The target is an Mth938-like domain-containing protein from Alphaproteobacteria.

Target sequence: MDVTPRISSDSKVIQAYKGGKFKVSGEDFSGGVMVFPTDVKPWSAAENINQLTEEDFAPILAAKDDFEVLLIGTGADFAFLDPKLKAFLQKNGITPELMNTGAACRTFNVLLSEGRKVCAAMLPA

Starting nanobody, numbered sequentially along the chain: QVQLQESGGGLVQAGGSLRLSCAASGRTGGLFRMGWFRQAPGTEREFVAAIYVVIDATYYADSVKGRFTISIDKAKNTVYLQMNSLKPEDTAVYYCAAKPLGRSPHLYDYWGQGTQVTVSS

Structure prediction before any mutation:
């Protein structure tokens, strides 16, 4: 049986996530990163989830038609999102999936391999 | 389109153990996150534990870390909550919940009817 991956050549793949850095499809990022199905950008200067604001989510909301699920990598350890920020995202049609950054990276790649369109916005671990 | 059935609740003495089960049926292939919540009389429902089905990543409320373990048997579409070192404060109705992959205004889309856990001194 032929099991063909649904990963296009334009897809972004998270290759490394350690030491406060990320490698995404061969490109290195220091600090937070937003990974979209076919794009990757630096994200927020925040070192922890308490420093995030509505402005940090503006580019994600602008691209919301490009993905079906938002993963939030909360750093080295799981952390909850500020209820006001969660409510802000929900008002705009997005209920985020919170997990530590390592789990977010692994979940992103698994869902990518299944052909799903995912955004991962991640604080450094 | 998903039904959740909890079982395994009951009466247990402090320090004891119980294992809750949550059997999922219906269109279960799209489930992404499953979890356990609990509610004692006169309180709001509180988070206990969650598991992300695809990678088996687990998360716990601080009050249960080290004592409770969530796990999944994907072949049976069943999520478990192993509760050890039970305390009277763990007395509550325990609810299973599930969310499929995708967008929803709700943290969880499907809920079971609950199973009572009573921990006596």
């Amino acid at each position: 049986m032929d099991v063909t991956p649904r990963i296009s050549s334009d897809s972004k793949v998270i290759q490394a996530y350690k030491g406060g850095k990320f490698k995404v499809s061969g490109e290195d990022f220091s600090g937070g990163v937003m990974v979209f199905p076919t794009d990757v950008k630096p994200w927020s200067a925040a070192e922890n989830i308490n420093q995030l604001t509505e402005e940090d989510f503006a580019p994600i909301l602008a691209a919301k038609d490009d993905f079906e699920v938002l993963l939030i990598g909360t750093g080295a350890d799981f952390a909850f999102l500020d209820p006001k920020l969660k409510a802000f995202l929900q008002k705009n049609g997005i209920t985020p999936e919170l997990m530590n950054t390592g789990a977010a990276c692994r979940t992103f790649n698994v869902l990518l391999s299944e052909g799903r369109k995912v955004c991962a916005a991640m604080l450094p671990a | 389109q998903v039904q959740l059935q909890e079982s395994g609740g009951g009466l247990v003495q402090a320090g004891g153990s119980l294992r809750l089960s949550c059997a999922a049926s219906g269109r279960t292939g799209g489930l992404f996150r499953m979890g356990w919540f609990r509610q004692a009389p006169g309180t709001e429902r509180e988070f206990v534990a969650a598991i992300y089905v695809v990678i088996d990543a687990t998360y716990y409320a601080d009050s249960v870390k080290g004592r409770f373990t969530i796990s999944i048997d994907k072949a049976k579409n069943t999520v478990y909550l192993q509760m050890n070192s039970l305390k009277p404060e763990d007395t509550a109705v325990y609810y299973c919940a599930a969310k499929p992959l995708g967008r929803s205004p709700h943290l969880y889309d499907y809920w079971g009817q609950g199973t009572q856990v009573t921990v006596s001194s």

All structures and changes in binding described here are the predictions of a computational model rather than experimental observations.

Introducing P100V is predicted to leave the nanobody a weaker binder than the template, meaning the best design so far, which here is the starting sequence. Pro100 lies in CDR3 and has no consistent contact with the target, and the mutant cannot be placed on the target with confidence. Lost contacts therefore do not explain the result. Proline restricts the backbone, and it may help to position the neighbouring binder residues Lys99 and Leu101, which do reach the target. The template keeps Pro100.

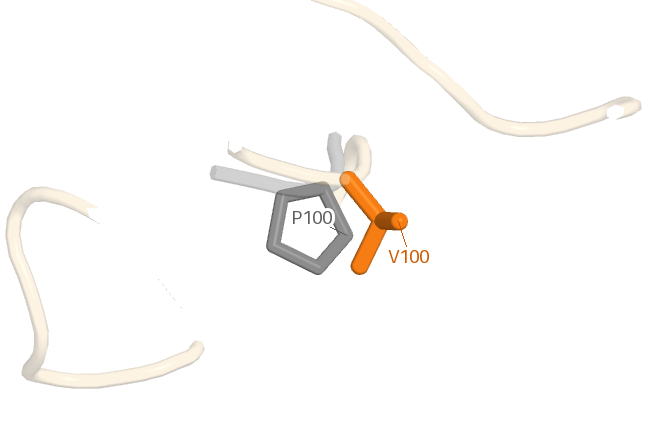
Close-up of P100V with the old side chain in gray and the new one in orange; target residues, blue in these views, are too distant to be drawn here. The close-ups each come from a single predicted structure, whose polar contacts are dashed; some don't hold up in repeat predictions, and the text doesn't count them.

The R103G mutant is expected to bind far less strongly than the template. Arg103 of CDR3 donates hydrogen bonds to the backbone of target Lys64 and Phe67 and rests against Lys64. Glycine has no side chain with which to do either, and the mutant yields no reliable complex. Both the loss of reach and the added flexibility of the loop could contribute. The mutation is discarded.

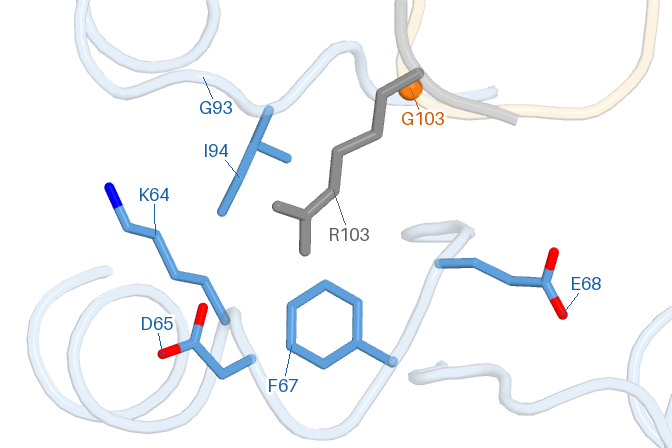
R103G among target residues including Lys64, Phe67, Glu68 and Gly93.

With L101D, the predicted strength of binding shrinks sharply. Leu101, also in CDR3, lies against Val69 on a target strand, Leu111 on a helix and Arg116 in a loop. No dependable binding mode emerges with aspartate. Although the arginine might seem to offer it a partner, the other two neighbours are hydrophobic, and the cost of withdrawing a carboxylate from water to place it there is likely to dominate. Leucine is retained.

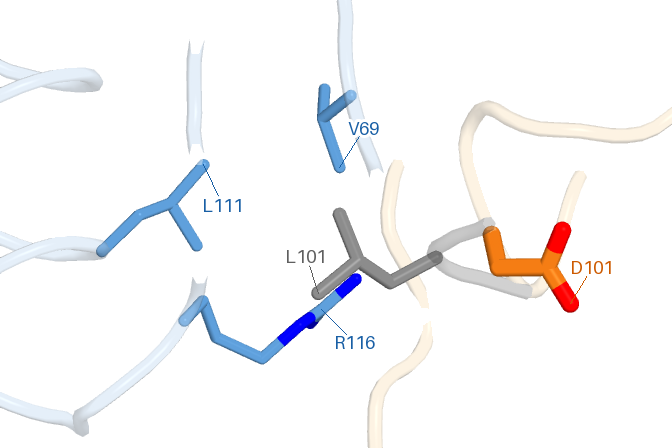
L101D beside target Val69, Leu111 and Arg116.

L101A can be regarded as a downgrade to predicted binding, though a less severe one than L101D. Alanine is nonpolar but probably too short to span target Val69, Leu111 and Arg116 as leucine does, and its complex is again uncertain. Together, the two mutants suggest that removing hydrophobic bulk is costly and that adding a negative charge compounds the cost. The template is unchanged.

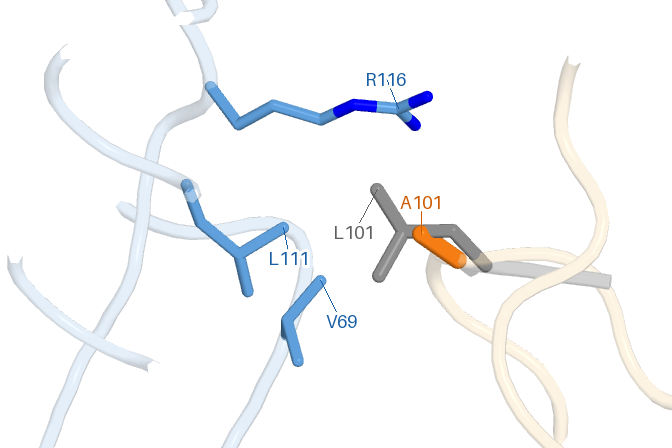
L101A beside target Val69, Leu111 and Arg116.

Benchmarked against the template, the F32Y mutant ranks far lower for predicted binding. Phe32 of CDR1 sits between strand residue Glu97 and helix residues Thr107 and Leu111 of the target. Tyrosine adds only a hydroxyl group, yet the model no longer settles on a convincing arrangement. One inference is that the ring occupies a snug site with neither room nor a suitable partner for a polar tip. Phe32 stays.

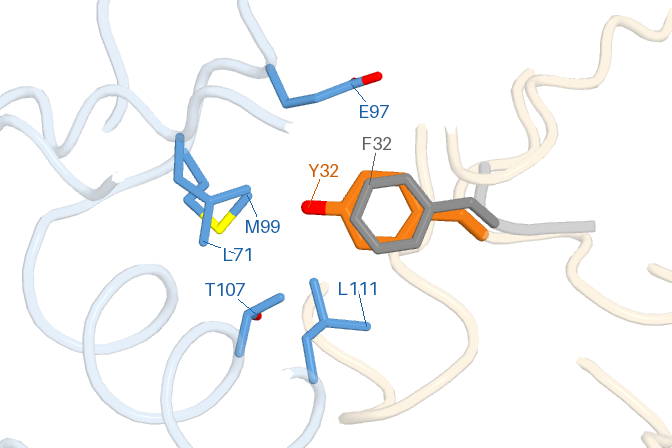
F32Y with target Leu71, Glu97, Met99, Thr107 and Leu111.

Swapping in Y52G is expected to leave the nanobody a much weaker binder. Tyr52 of CDR2 engages the target strand in two ways: it forms hydrogen bonds with Glu97 and the backbone of Leu98, and it lies against Glu97 and Met99. Glycine removes the ring and the hydroxyl together, and the mutant has no well-defined position on the target. This mutation cannot show which of the two matters more, and it is not adopted.

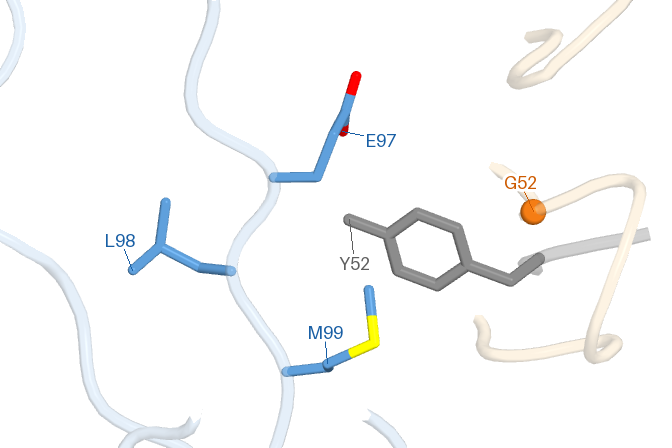
Y52G next to target Glu97, Leu98 and Met99.

The Y59L mutant is predicted to bind less strongly than the template. Tyr59, further along CDR2, contacts target Phe78 and Met99 and makes a hydrogen bond to the backbone of Asn100. Leucine preserves hydrophobic character but has no hydroxyl and no flat aromatic face, either of which could account for the decline. The modelled complex is too uncertain to tell them apart, and tyrosine remains in place.

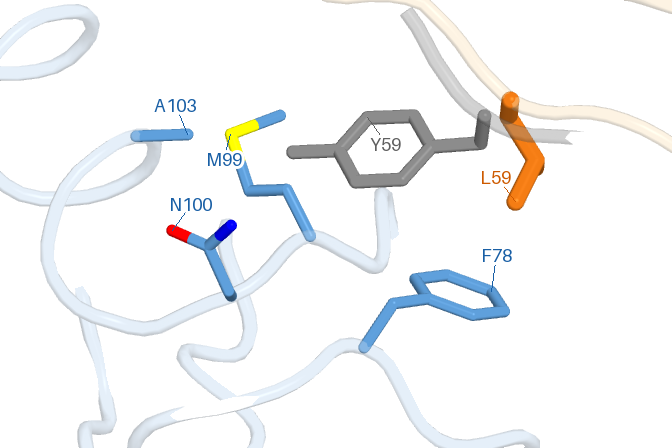
Y59L with target Phe78, Met99, Asn100 and Ala103.

For the L101Y mutant, the predicted strength of binding persists at about the level of the template. Tyr101 keeps the leucine's contacts with target Val69, Leu111 and Arg116, extends to Glu68 and forms a hydrogen bond to the backbone of Lys117. Nearby, binder Arg103 gains a hydrogen bond to the backbone of target Gly93 but ceases to rest against Lys64. Taken with L101D and L101A, this suggests that the site needs a sizeable, largely nonpolar side chain and tolerates more than one shape. The additional contacts bring no net advantage, so the template keeps Leu101.

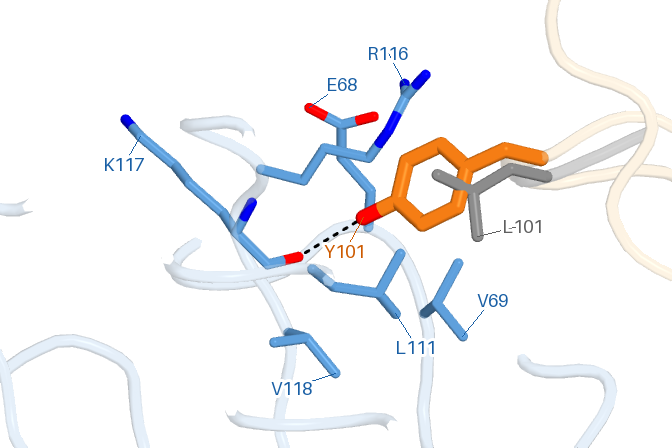
L101Y among target residues including Glu68, Val69, Leu111, Arg116 and Lys117.

A57S can be thought of as an upgrade to predicted binding. Ala57 of CDR2 only grazes target Ala103, and Ser57 makes similarly light contact with Ala103 and Met99. At the same time, binder Tyr59 exchanges its contact with target Met99 for one with Phe80. The serine forms no hydrogen bond to the target, so its own contacts do not readily explain the gain. A small adjustment of CDR2 that seats Tyr59 against both target phenylalanines, Phe78 and Phe80, is one possibility. The A57S mutant becomes the template.

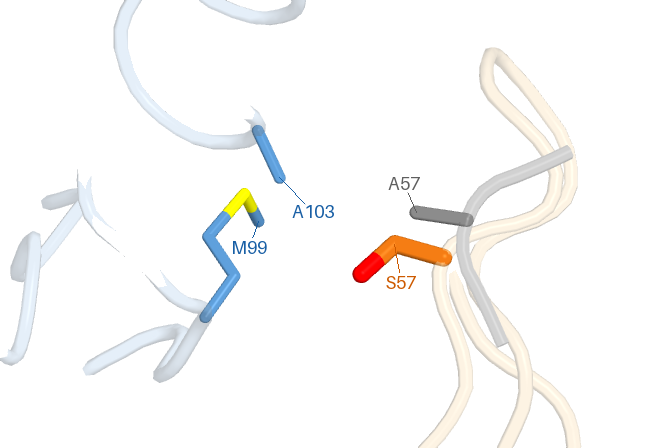
A57S near target Met99 and Ala103.

Compared with this new template, the R103Y mutant ranks higher for predicted binding. In the template, binder Arg103 forms hydrogen bonds to the backbone of target Lys64 and Phe67, touches Lys64 and Gly93, and pairs its own backbone with that of Glu68. Tyr103 gives up most of these contacts, lying instead against the target loop at Gly93 and Ile94 and making a hydrogen bond to the backbone of helix residue Gln90. A backbone hydrogen bond to Gln90 also passes from binder Pro105 to Ser104.

A flat ring is well suited to lie over a glycine, where no side chain obstructs its approach, and tyrosine has less conformational freedom to lose than arginine. Read alongside R103G, the result suggests that the position benefits from a large side chain able to pack and form hydrogen bonds, but does not require a positive charge. The template now carries A57S+R103Y.

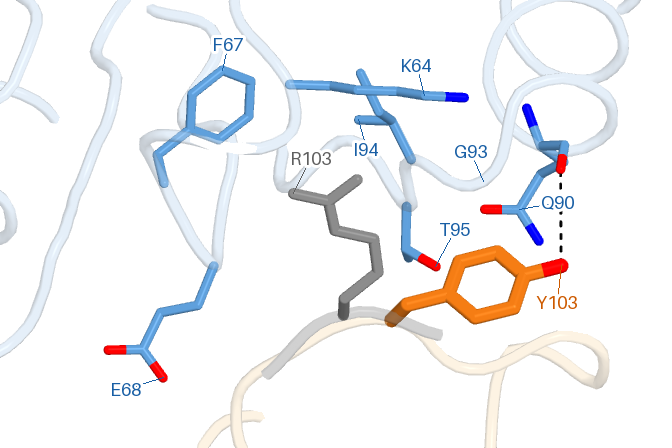
R103Y among target residues including Lys64, Phe67, Glu68, Gln90, Gly93 and Ile94.

Introducing V54A is predicted to make the nanobody a far weaker binder than the template. Val54 of CDR2 meets Val110 on the target helix, and with alanine the model finds no trustworthy complex. The size of the effect is notable for the removal of just two methyl groups. It suggests that this small hydrophobic contact depends on a close fit, although the branched side chain may also support the shape of the loop. Val54 is kept.

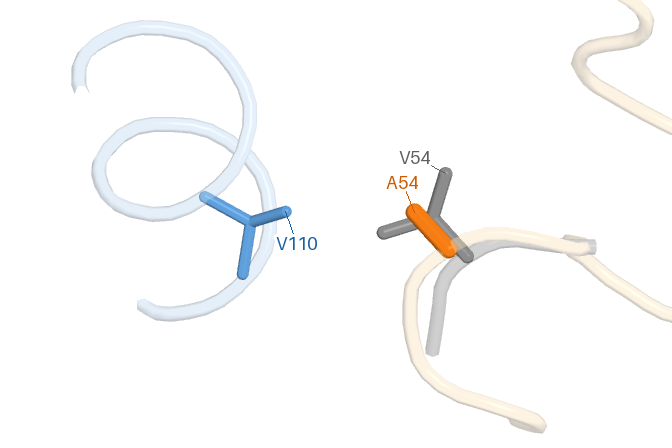
V54A opposite target Val110.

The I55K mutant is expected to bind much less strongly. Ile55, adjacent to Val54 in the binder, rests on the same target helix, at Ala103 and Thr107, whereas the lysine mutant cannot be positioned reliably. Lysine replaces a compact hydrophobic group with a long, charged one, and neither of those target residues offers a compensating charge. The proximity of target Arg106 may make a positive charge still less favorable. The template retains isoleucine.

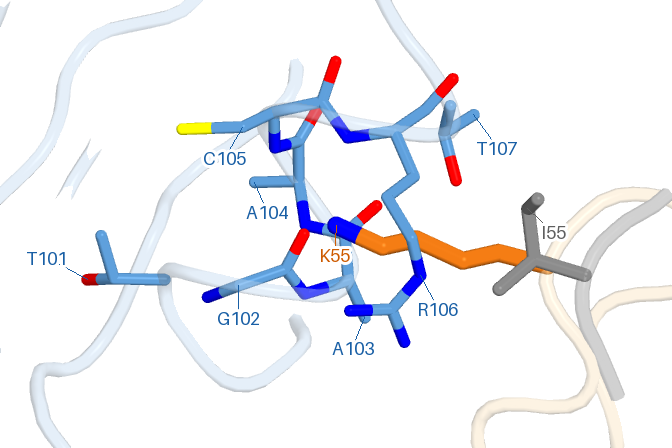
I55K, with the mutant superimposed on the earlier design's pose, near target residues including Ala103, Arg106 and Thr107.

With S104L, the computed strength of binding falls steeply. Ser104 of CDR3 uses its backbone to form hydrogen bonds with target Gln90 and Thr95. Leu104 has no lasting contact with the target, and the neighbouring Tyr103 also loses its hydrogen bond to the Gln90 backbone. Leucine has the same backbone groups as serine, so the effect is presumably indirect: the small polar side chain may permit a loop conformation that the bulkier one disturbs. The mutation is not carried forward.

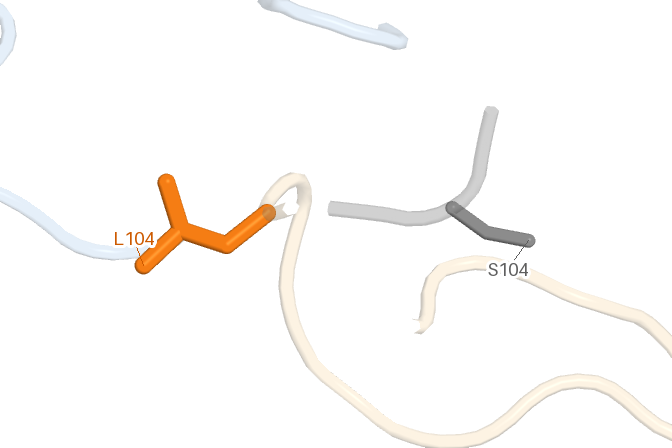
S104L, with the previous binder superimposed on the new pose and no target residue near enough to be drawn.

Y52N amounts to a large downgrade to predicted binding. In the current template, Tyr52 lies along target Glu97, Leu98 and Met99, with hydrogen bonds to Glu97 and the Leu98 backbone. Asn52 abandons this strand and forms a hydrogen bond with Thr107 on the helix. The change spreads through the interface, as binder Val54 gains contacts with target Thr107 and Leu111, Phe32 loses Leu111, and Tyr59 loses both Phe78 and Phe80. A hydrogen bond elsewhere appears to be a poor substitute for the tyrosine, which may set the position of the surrounding loops. The template is again unchanged.

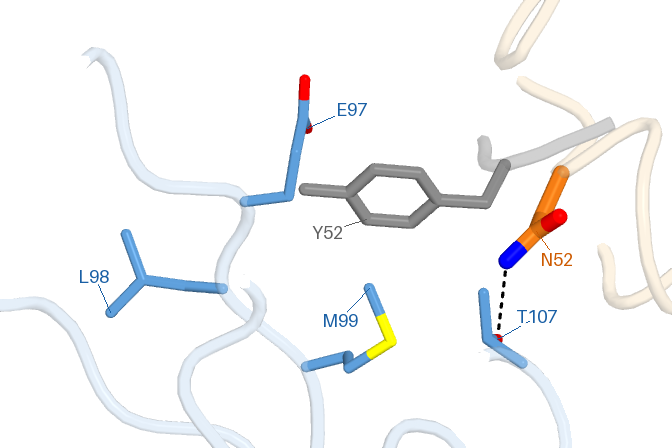
Y52N with target Glu97, Leu98, Met99 and Thr107.

Set against the template, the Y52S mutant ranks far lower for predicted binding. Serine retains a hydroxyl but holds it close to the backbone, probably out of reach of target Glu97 and Leu98, and has no ring to cover Met99. No credible complex is obtained. The similar results for glycine, asparagine and serine suggest that polarity alone is insufficient and that the length and surface of tyrosine are needed. Tyr52 is retained.

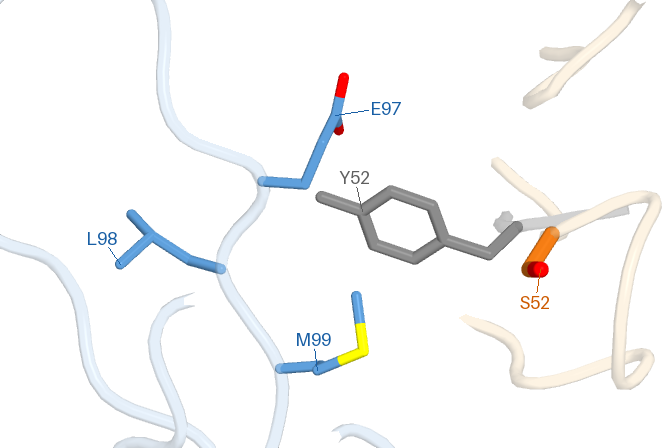
Y52S next to target Glu97, Leu98 and Met99.

The best design overall is A57S+R103Y. It is predicted to bind far better than the starting nanobody, although its interface is modelled with only moderate confidence.

Final sequence: QVQLQESGGGLVQAGGSLRLSCAASGRTGGLFRMGWFRQAPGTEREFVAAIYVVIDSTYYADSVKGRFTISIDKAKNTVYLQMNSLKPEDTAVYYCAAKPLGYSPHLYDYWGQGTQVTVSS

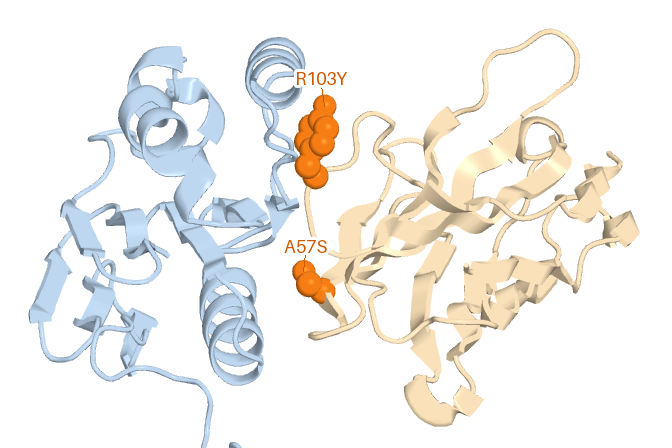
The whole final complex, with the target in pale blue, the binder in pale orange and the side chains of Ser57 and Tyr103 as orange spheres.

Against this target, the predictions favor a binder that covers the strand from Glu97 to Met99 and the helix from Ala103 to Leu111 with closely fitted, largely nonpolar side chains. On the binder, this means tyrosine at position 52 for packing and hydrogen bonding along the strand, phenylalanine at 32 between strand and helix, and branched hydrophobic residues at 54 and 55 against the helix. Binder Arg33 and Lys99 form salt bridges with target Glu97, while Phe47 touches Phe80 and Leu107 touches Lys86, but none of these four binder positions is tested by mutation.

Around this core, the predictions favor binder Tyr59 against target Phe78 and Phe80, with serine at position 57, and either leucine or tyrosine at 101 against target Val69, Leu111 and Arg116. They also favor tyrosine at 103 over target Gly93 and Ile94, with binder Pro100 and Ser104 preserved, probably for the shape they give CDR3. They disfavor shortening the side chains at 52, 54, 101 or 103, replacing Tyr59 with leucine, placing lysine at 55 or aspartate at 101, adding a hydroxyl to Phe32, and introducing a bulky leucine at 104.